The surface that this nanobody covered was made of one side of a helix, rich in glutamate, and the neighbouring strands and loops, where nonpolar and basic side chains lay side by side. It belonged to a PepSY domain-containing protein from Alphaproteobacteria, and the sequence used may represent a single domain.

Target sequence: MRNVLIAAAALGLLATPTMVQAQDPVTEEQAISIAERHGMVRLKDVDREDYGWEVEGWTADGREIEVEINHDGTVREIDIDDD

Starting nanobody: QVQLVESGGGLVQAGGSLRLSCVVSGSIPPIYTLGWYRQAPGKQRELVAAILTSGILRYVDSVKGRFTISKDNAKKTVYLQMNSLKPEDTADYFCNLNQYGGGYTEVWGQGTQVTVSS

Folding the sequences together gives this model.
Amino acid sequence: MRNVLIAAAALGLLATPTMVQAQDPVTEEQAISIAERHGMVRLKDVDREDYGWEVEGWTADGREIEVEINHDGTVREIDIDDD
Amino acid sequence: QVQLVESGGGLVQAGGSLRLSCVVSGSIPPIYTLGWYRQAPGKQRELVAAILTSGILRYVDSVKGRFTISKDNAKKTVYLQMNSLKPEDTADYFCNLNQYGGGYTEVWGQGTQVTVSS
């Protein structure tokens, strides 16, 4: 009785396969949204790169920002002008 | 072609309020930001407030708690409610729309003057 209930719960855990599989690469819109979460308020340019996306723009205080985003949506690099 | 027309500027006493409007005409792009910028004589144009593509609202620190950006999609209008106005808010205020789709396109309005008397 107790073991059967535990096995049913374990089946639920086994049904969460975060298995490595091909995911759709992040879109241009998603890349822009990611850059906005990292401080961009105004878009200058967005370029497709081999690794993903390079998004350029400005922060609220007017500094230039560049956000490099991998195909999986993780941030590769953030570069903000210190001026 | 998108065009932006600002209105609602004028002369107001310090501590007063104004509401700026920016009417967007033409085809609304699917992905865009909306913003208000201002420029005082001899200064660079600076951000006041923006509605980002994600829907996040951003404000320059000097206006937080006093100004509110909003939009009405049915009227194709973006607003800037300005409360507790200060002489330092005196500037020409510009509406901005920034859109993308294989690059970027940016549109500015003509500006509307706000003068805050001490």

All structures and changes in binding described here were predicted by computation, and none was measured.

In the starting complex, the binder's CDR2 loop was hydrogen-bonded to Glu36 on the target helix, while CDR3 reached the target's Arg42 and Leu43 on the adjoining strand. CDR1 and the framework supplied further contacts. Each mutant was compared with the baseline, meaning the best design up to that point.

The first mutation, S54T, added a methyl group to a CDR2 serine whose backbone and side chain both formed hydrogen bonds to the target's Glu36. Affinity was expected to stay about the same, and serine was retained. Threonine preserved both bonds and also touched the target's Ser33, a contact that apparently added little.

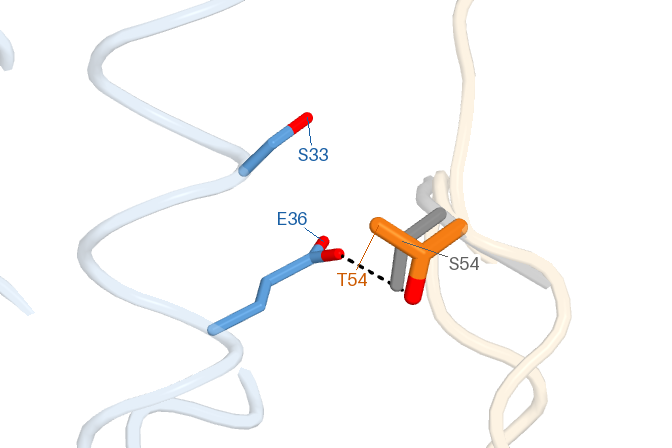
The S54T mutation, with the old side chain in gray, the new one in orange and the target's Ser33 and Glu36 in blue. Dashes in these pictures mark polar contacts in a single prediction; a bond that most other predictions lack is treated as absent in the text.

In CDR3, E106D shortened the glutamate that formed a salt bridge with the target's Arg42. This mutant was expected to enhance affinity and became the baseline. Aspartate kept the bridge, and the binder's Asn98 now lay against Arg42 as well. The shorter side chain may have held the charge pair with less freedom of movement.

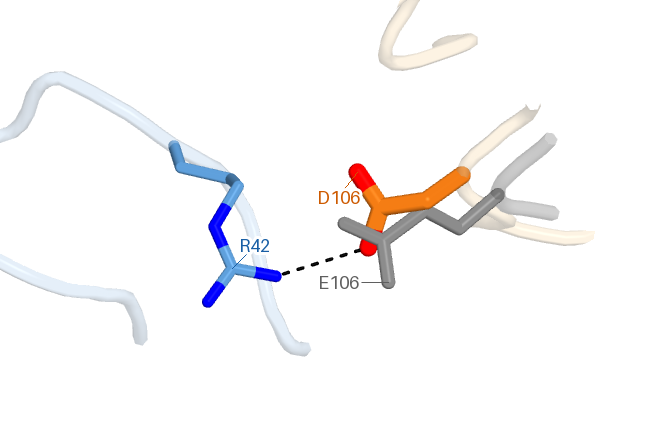
The E106D mutation beside the target's Arg42.

The binder's Asn98 touched the target's Arg42 and Leu43 and made a hydrogen bond to the Leu43 backbone. Its replacement by lysine, N98K, was expected to reduce affinity sharply. No reliable model of the complex emerged, plausibly because a positive charge had been placed next to the target's arginine.

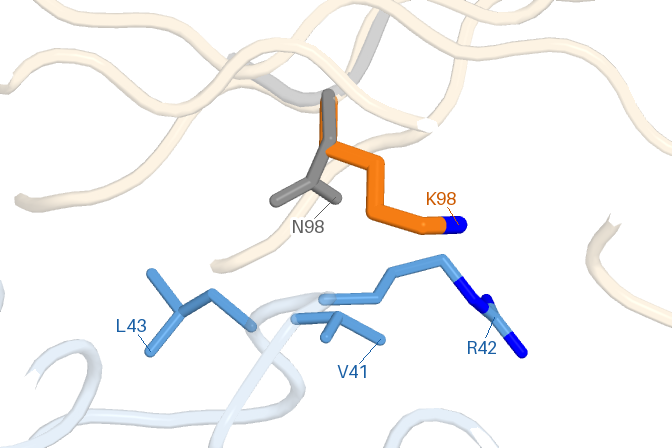
N98K with the target's Val41, Arg42 and Leu43.

N98F exchanged the same asparagine, with its hydrogen bond to the target strand, for an aromatic ring. The mutation was expected to enhance affinity and was carried forward with E106D. Phenylalanine lay against the target's Arg42 and Trp58, and the binder shifted. Its Thr33 gained a hydrogen bond to the backbone of the target's Val41, and its Thr53 and Ser54 met the target's Ile32 and Ser33, respectively, while some contacts with the target's Glu29, Glu36 and Val41 lapsed. The flat faces of arginine and tryptophan are good partners for a ring, and this packing, together with the new position, probably outweighed the lost bond.

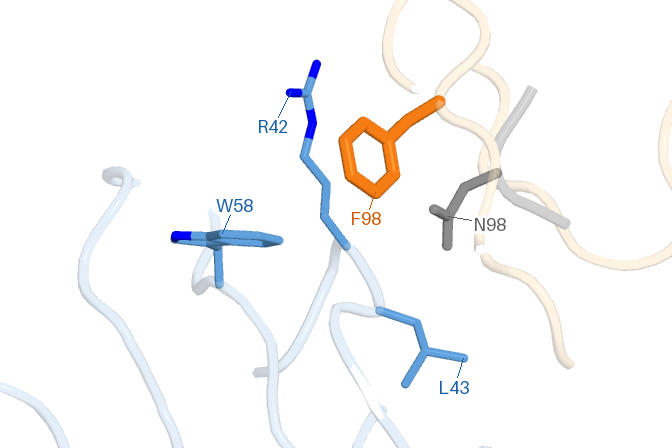
N98F among the target's Arg42, Leu43 and Trp58.

T53S removed a methyl group from a CDR2 threonine that rested on the target's Ile32 and bonded to its Glu36 through both backbone and side chain. A large reduction in affinity was expected, and the mutant could not be placed on the target with confidence. Since serine keeps the hydroxyl, the methyl group probably mattered, either for packing or for holding the loop in shape.

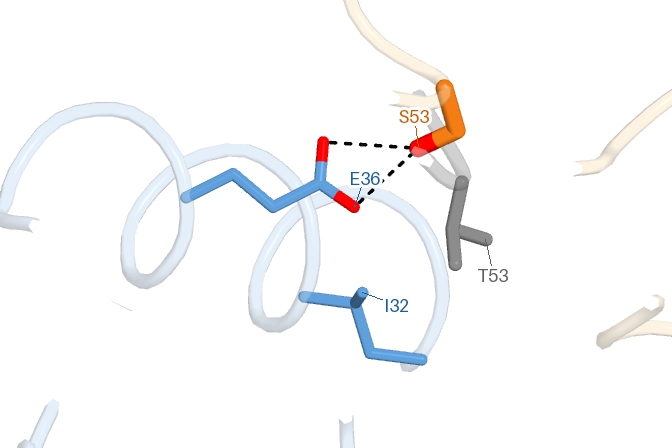
T53S next to the target's Ile32 and Glu36.

The binder's Tyr100, in CDR3, lay along the target's Leu43, Lys44, Asp45 and Val46, and Y100F deleted its hydroxyl. This was expected to reduce affinity greatly. Phenylalanine retained only the contact with Leu43, which suggested that the polar tip had helped the ring settle along the rest of that stretch.

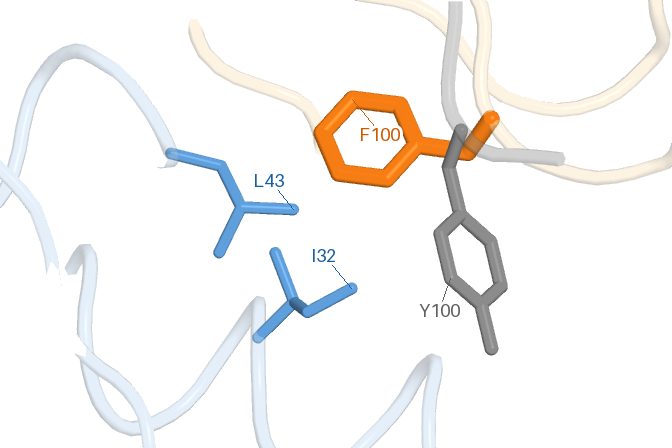
Y100F with the target's Ile32 and Leu43.

Y100L put a branched aliphatic side chain in place of the same tyrosine, beside target residues Leu43 to Val46. The mutant was expected to reduce affinity by a wide margin, and it yielded no dependable binding geometry. Leucine presumably lacked the reach and the polar end needed to cover this surface.

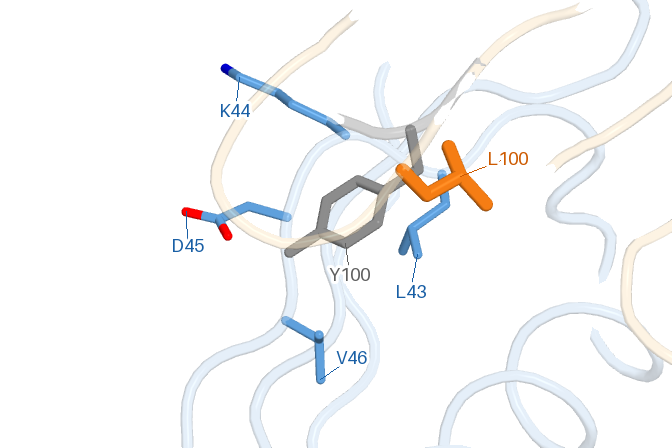
Y100L alongside the target's Leu43, Lys44, Asp45 and Val46.

With F98I, the binder's ring against the target's Arg42 and Trp58 gave way to a smaller nonpolar group. The expected result was reduced affinity. Isoleucine touched Arg42 but not Trp58, and several contacts that had arrived with phenylalanine disappeared, including the hydrogen bond from the binder's Thr33 to the target's Val41. Nonpolar character alone seemed insufficient to hold that arrangement.

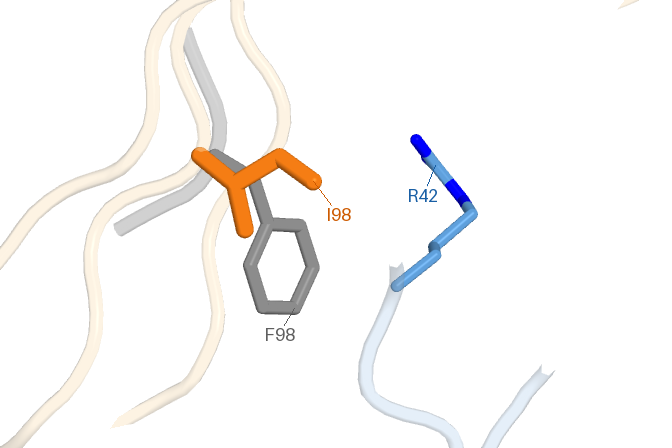
F98I beside the target's Arg42.

In CDR2, Ile56 leaned on Glu36 and Arg37 of the target helix. I56S, which made the side chain small and polar, was expected to reduce affinity severely. The model gave no trustworthy placement, but serine would probably have left uncovered the carbon stems of these two charged residues, which can serve as a nonpolar surface.

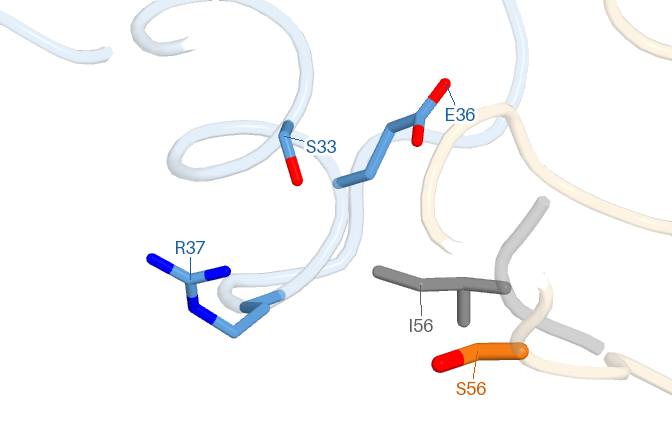
I56S with the target's Ser33, Glu36 and Arg37.

F98R introduced a flat, charged group where phenylalanine met the target's Arg42 and Trp58. Affinity was expected to fall steeply, and no convincing complex formed in the model. As with lysine at this position, repulsion from Arg42 was a likely cause.

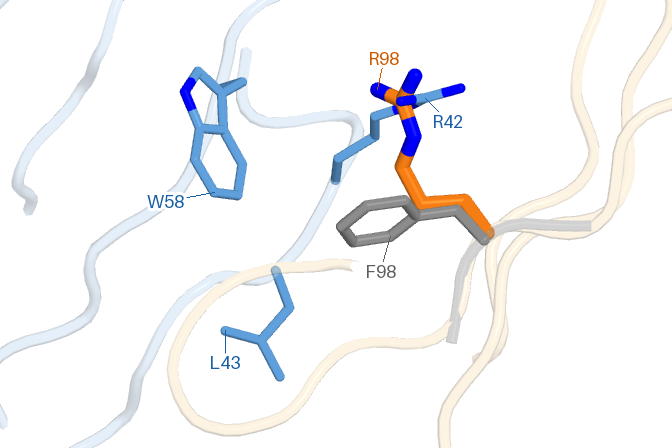
F98R near the target's Arg42, Leu43 and Trp58.

F98Y added a hydroxyl to the ring that lay against the target's Arg42 and Trp58. This mutation was expected to reduce affinity, so phenylalanine stayed. Tyrosine touched the target's Arg42 and Leu43 and hydrogen-bonded to the Leu43 backbone, as asparagine had, but lost Trp58. Among the side chains that could be placed here, only phenylalanine reached the tryptophan, and that contact appeared to be worth more than the hydrogen bond.

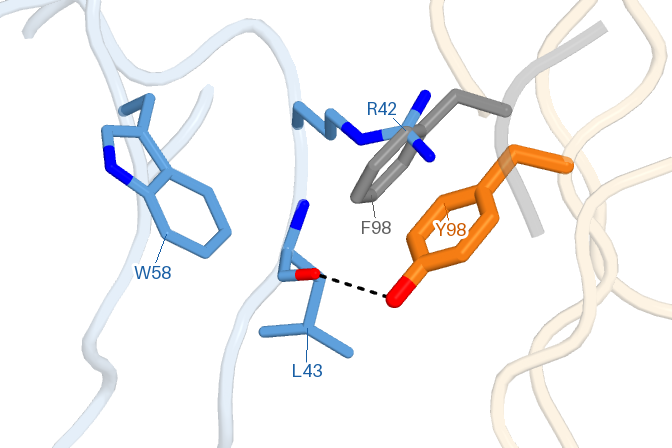
F98Y with the target's Arg42, Leu43 and Trp58.

Y100I placed isoleucine where the binder's tyrosine spanned the target from Leu43 to Val46. It was expected to reduce affinity markedly. The new side chain reached Leu43 and Lys44 but neither Asp45 nor Val46. Taken together, the three replacements implied that this position needed the full length of tyrosine, hydroxyl included.

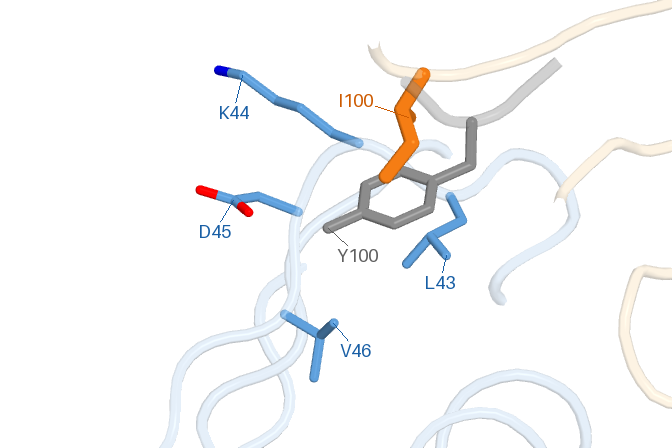
I100 replacing tyrosine in the Y100I mutant, beside the target's Leu43, Lys44, Asp45 and Val46.

In CDR1, I31R replaced an isoleucine that only grazed the target's Leu43. The mutant was expected to enhance affinity greatly and became the baseline, now I31R/N98F/E106D. Arginine formed salt bridges with both Glu28 and Glu29 on the target helix, and the gain most likely came from giving a nearly idle position two oppositely charged partners. Elsewhere, the binder's Tyr100 reached the target's Trp58 and its Arg58 regained the target's Val41. The binder's Ile56 moved along the target helix from Glu36 and Arg37 to Ser33, and the binder's Thr53 gave up its side-chain hydrogen bond to Glu36.

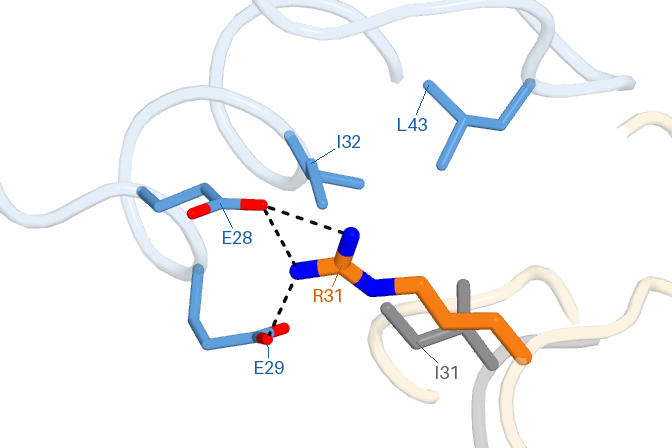
I31R with the target's Glu28, Glu29, Ile32 and Leu43.

R31L substituted leucine for the arginine that bridged the target's Glu28 and Glu29. A heavy loss of affinity was expected. Leucine made neither salt bridge and merely brushed the target's Ile32. With two aliphatic residues finding so little to touch, charge and reach seemed to be what counted at this position.

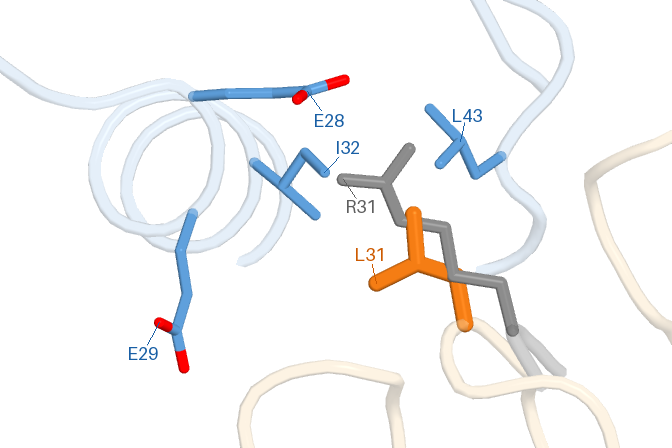
R31L with the target's Glu28, Glu29, Ile32 and Leu43.

At the base of CDR3, Asn96 formed a hydrogen bond with the target's Arg42, and N96Q lengthened it by one methylene group. The mutation was expected to reduce affinity substantially. Glutamine made only glancing contact with Arg42, and packing elsewhere on the target's Ser33, Val41 and Trp58 was lost, although CDR2 recovered contacts with the target's Glu36 and Arg37. The same amide on a longer stem was probably out of position for the bond.

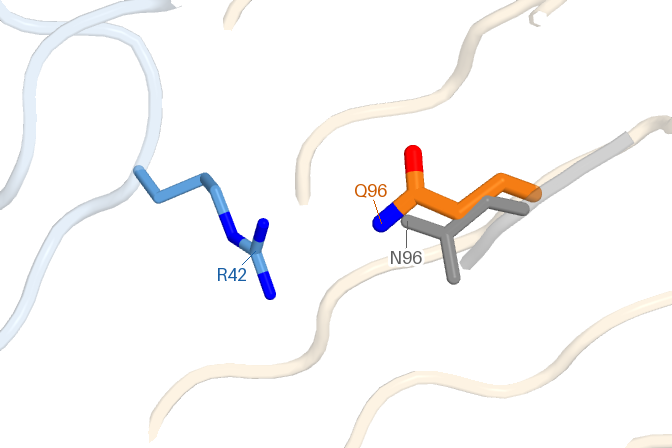
N96Q next to the target's Arg42.

L52D put a carboxylate in place of the CDR2 leucine that sat against the target's Glu36 and Val41. This was expected to reduce affinity drastically, and the binder's position became uncertain. Aspartate would be likely to repel the glutamate while offering the valine little nonpolar surface.

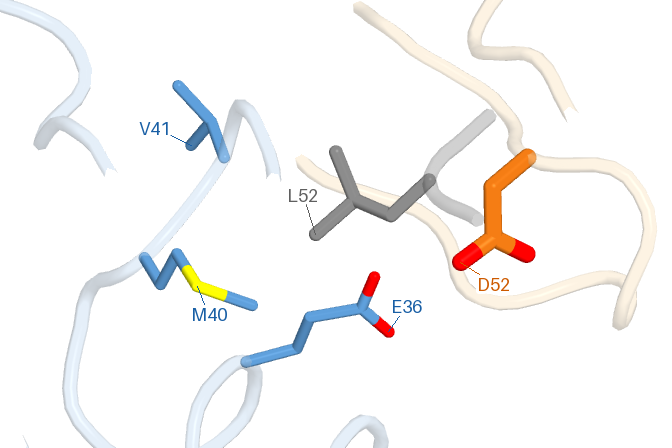
L52D near the target's Glu36, Met40 and Val41.

S54Y brought a large ring to the CDR2 position where serine touched the target's Ser33 and bonded twice to its Glu36. Affinity was expected to be much reduced. Tyrosine lay instead against the target's Glu29 and Ile32 and made neither bond. Although a few contacts formed elsewhere, the binder's Arg31 lost its bridge to Glu29, and its Thr33 lost the bond to the target's Val41. A site that had tolerated threonine apparently had no room for a ring in the same arrangement.

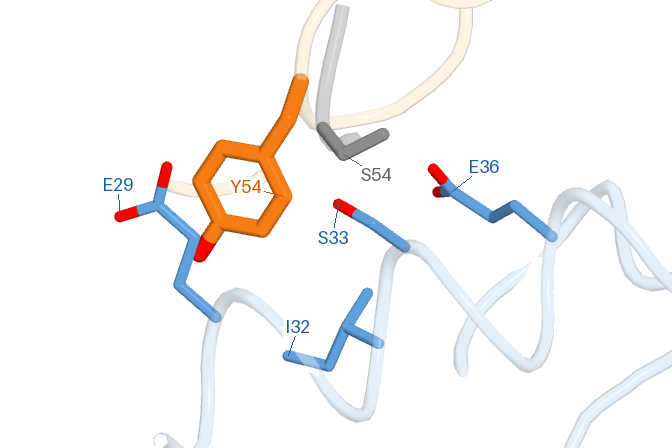
S54Y among the target's Glu29, Ile32, Ser33 and Glu36.

In this baseline, the binder's Thr53 still rested on the target's Ile32 and bonded through its backbone to the target's Glu36. Making it acidic, in T53D, was expected to reduce affinity strongly. Aspartate found no stable partner, and the binder shifted. Its Arg58 gained a salt bridge with Glu36, but its Arg31 parted from the target's Glu29, its Thr33 from the target's Val41 and its Leu52 from Glu36. A negative charge was probably ill suited to a nonpolar spot on an acidic helix.

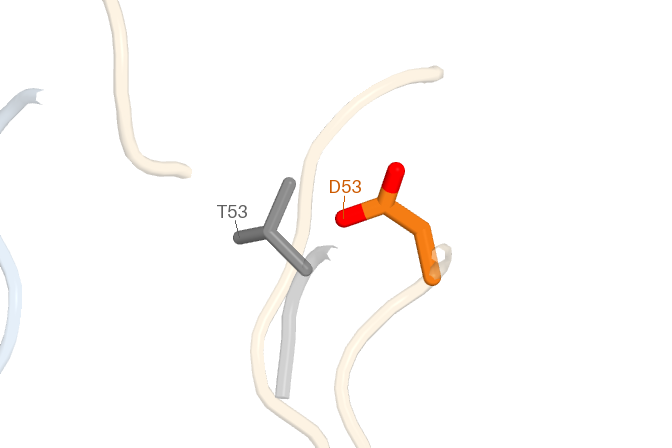
A close view of the binder's T53D mutation.

T53S was then made in the baseline containing Arg31, where the threonine touched the target's Ile32 and held Glu36 by a backbone bond alone. Once again the mutation was expected to reduce affinity greatly, with no reliable placement of the binder. The added salt bridges evidently did not compensate for the missing methyl group.

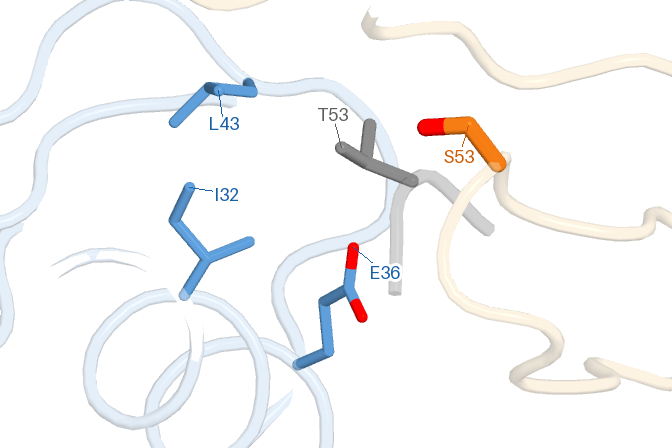
T53S with the target's Ile32, Glu36 and Leu43.

The best design overall was I31R/N98F/E106D. Its three mutations together were expected to enhance affinity greatly over the starting nanobody, and its interface was modelled with confidence.

Final sequence: QVQLVESGGGLVQAGGSLRLSCVVSGSIPPRYTLGWYRQAPGKQRELVAAILTSGILRYVDSVKGRFTISKDNAKKTVYLQMNSLKPEDTADYFCNLFQYGGGYTDVWGQGTQVTVSS

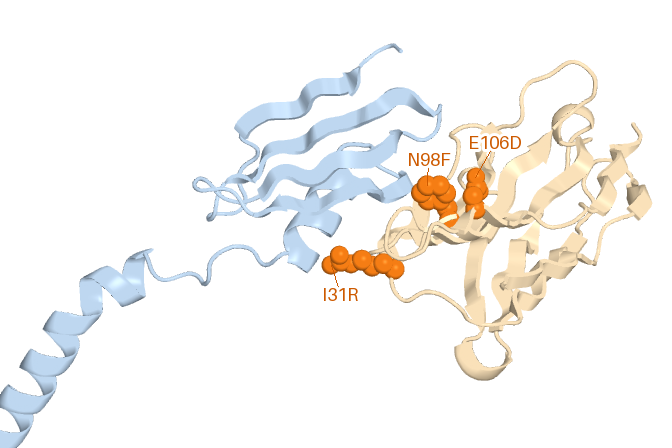
The whole final complex, with the target in pale blue, the binder in pale orange and the side chains changed by I31R/N98F/E106D as orange spheres.

On the target helix, the predictions favored a long, positively charged side chain at binder position 31 to pair with the target's Glu28 and Glu29. Around the target's Glu36 they favored a closely fitted CDR2, with nonpolar Leu52 and Ile56, threonine rather than serine at 53, and a small hydroxyl-bearing residue, serine or threonine, at 54. On the strands, the target's Arg42 was best met by three binder residues: Asp106 for a salt bridge, Asn96 for a hydrogen bond, and Phe98 for packing that extended to the target's Trp58. The binder's Tyr100, which finished against the target's Lys44 and Trp58, was preferred to every replacement tried.

The predictions disfavored like charges, whether a basic residue at binder position 98 beside the target's arginine or an acid at 52 or 53 beside the acidic helix. They also disfavored a bulky ring at 54, a longer amide at 96, an aliphatic residue at 31, isoleucine or tyrosine at 98, and smaller side chains at 53, 56 and 100. At several of these positions, a single methyl, methylene or hydroxyl group made a large difference to expected affinity.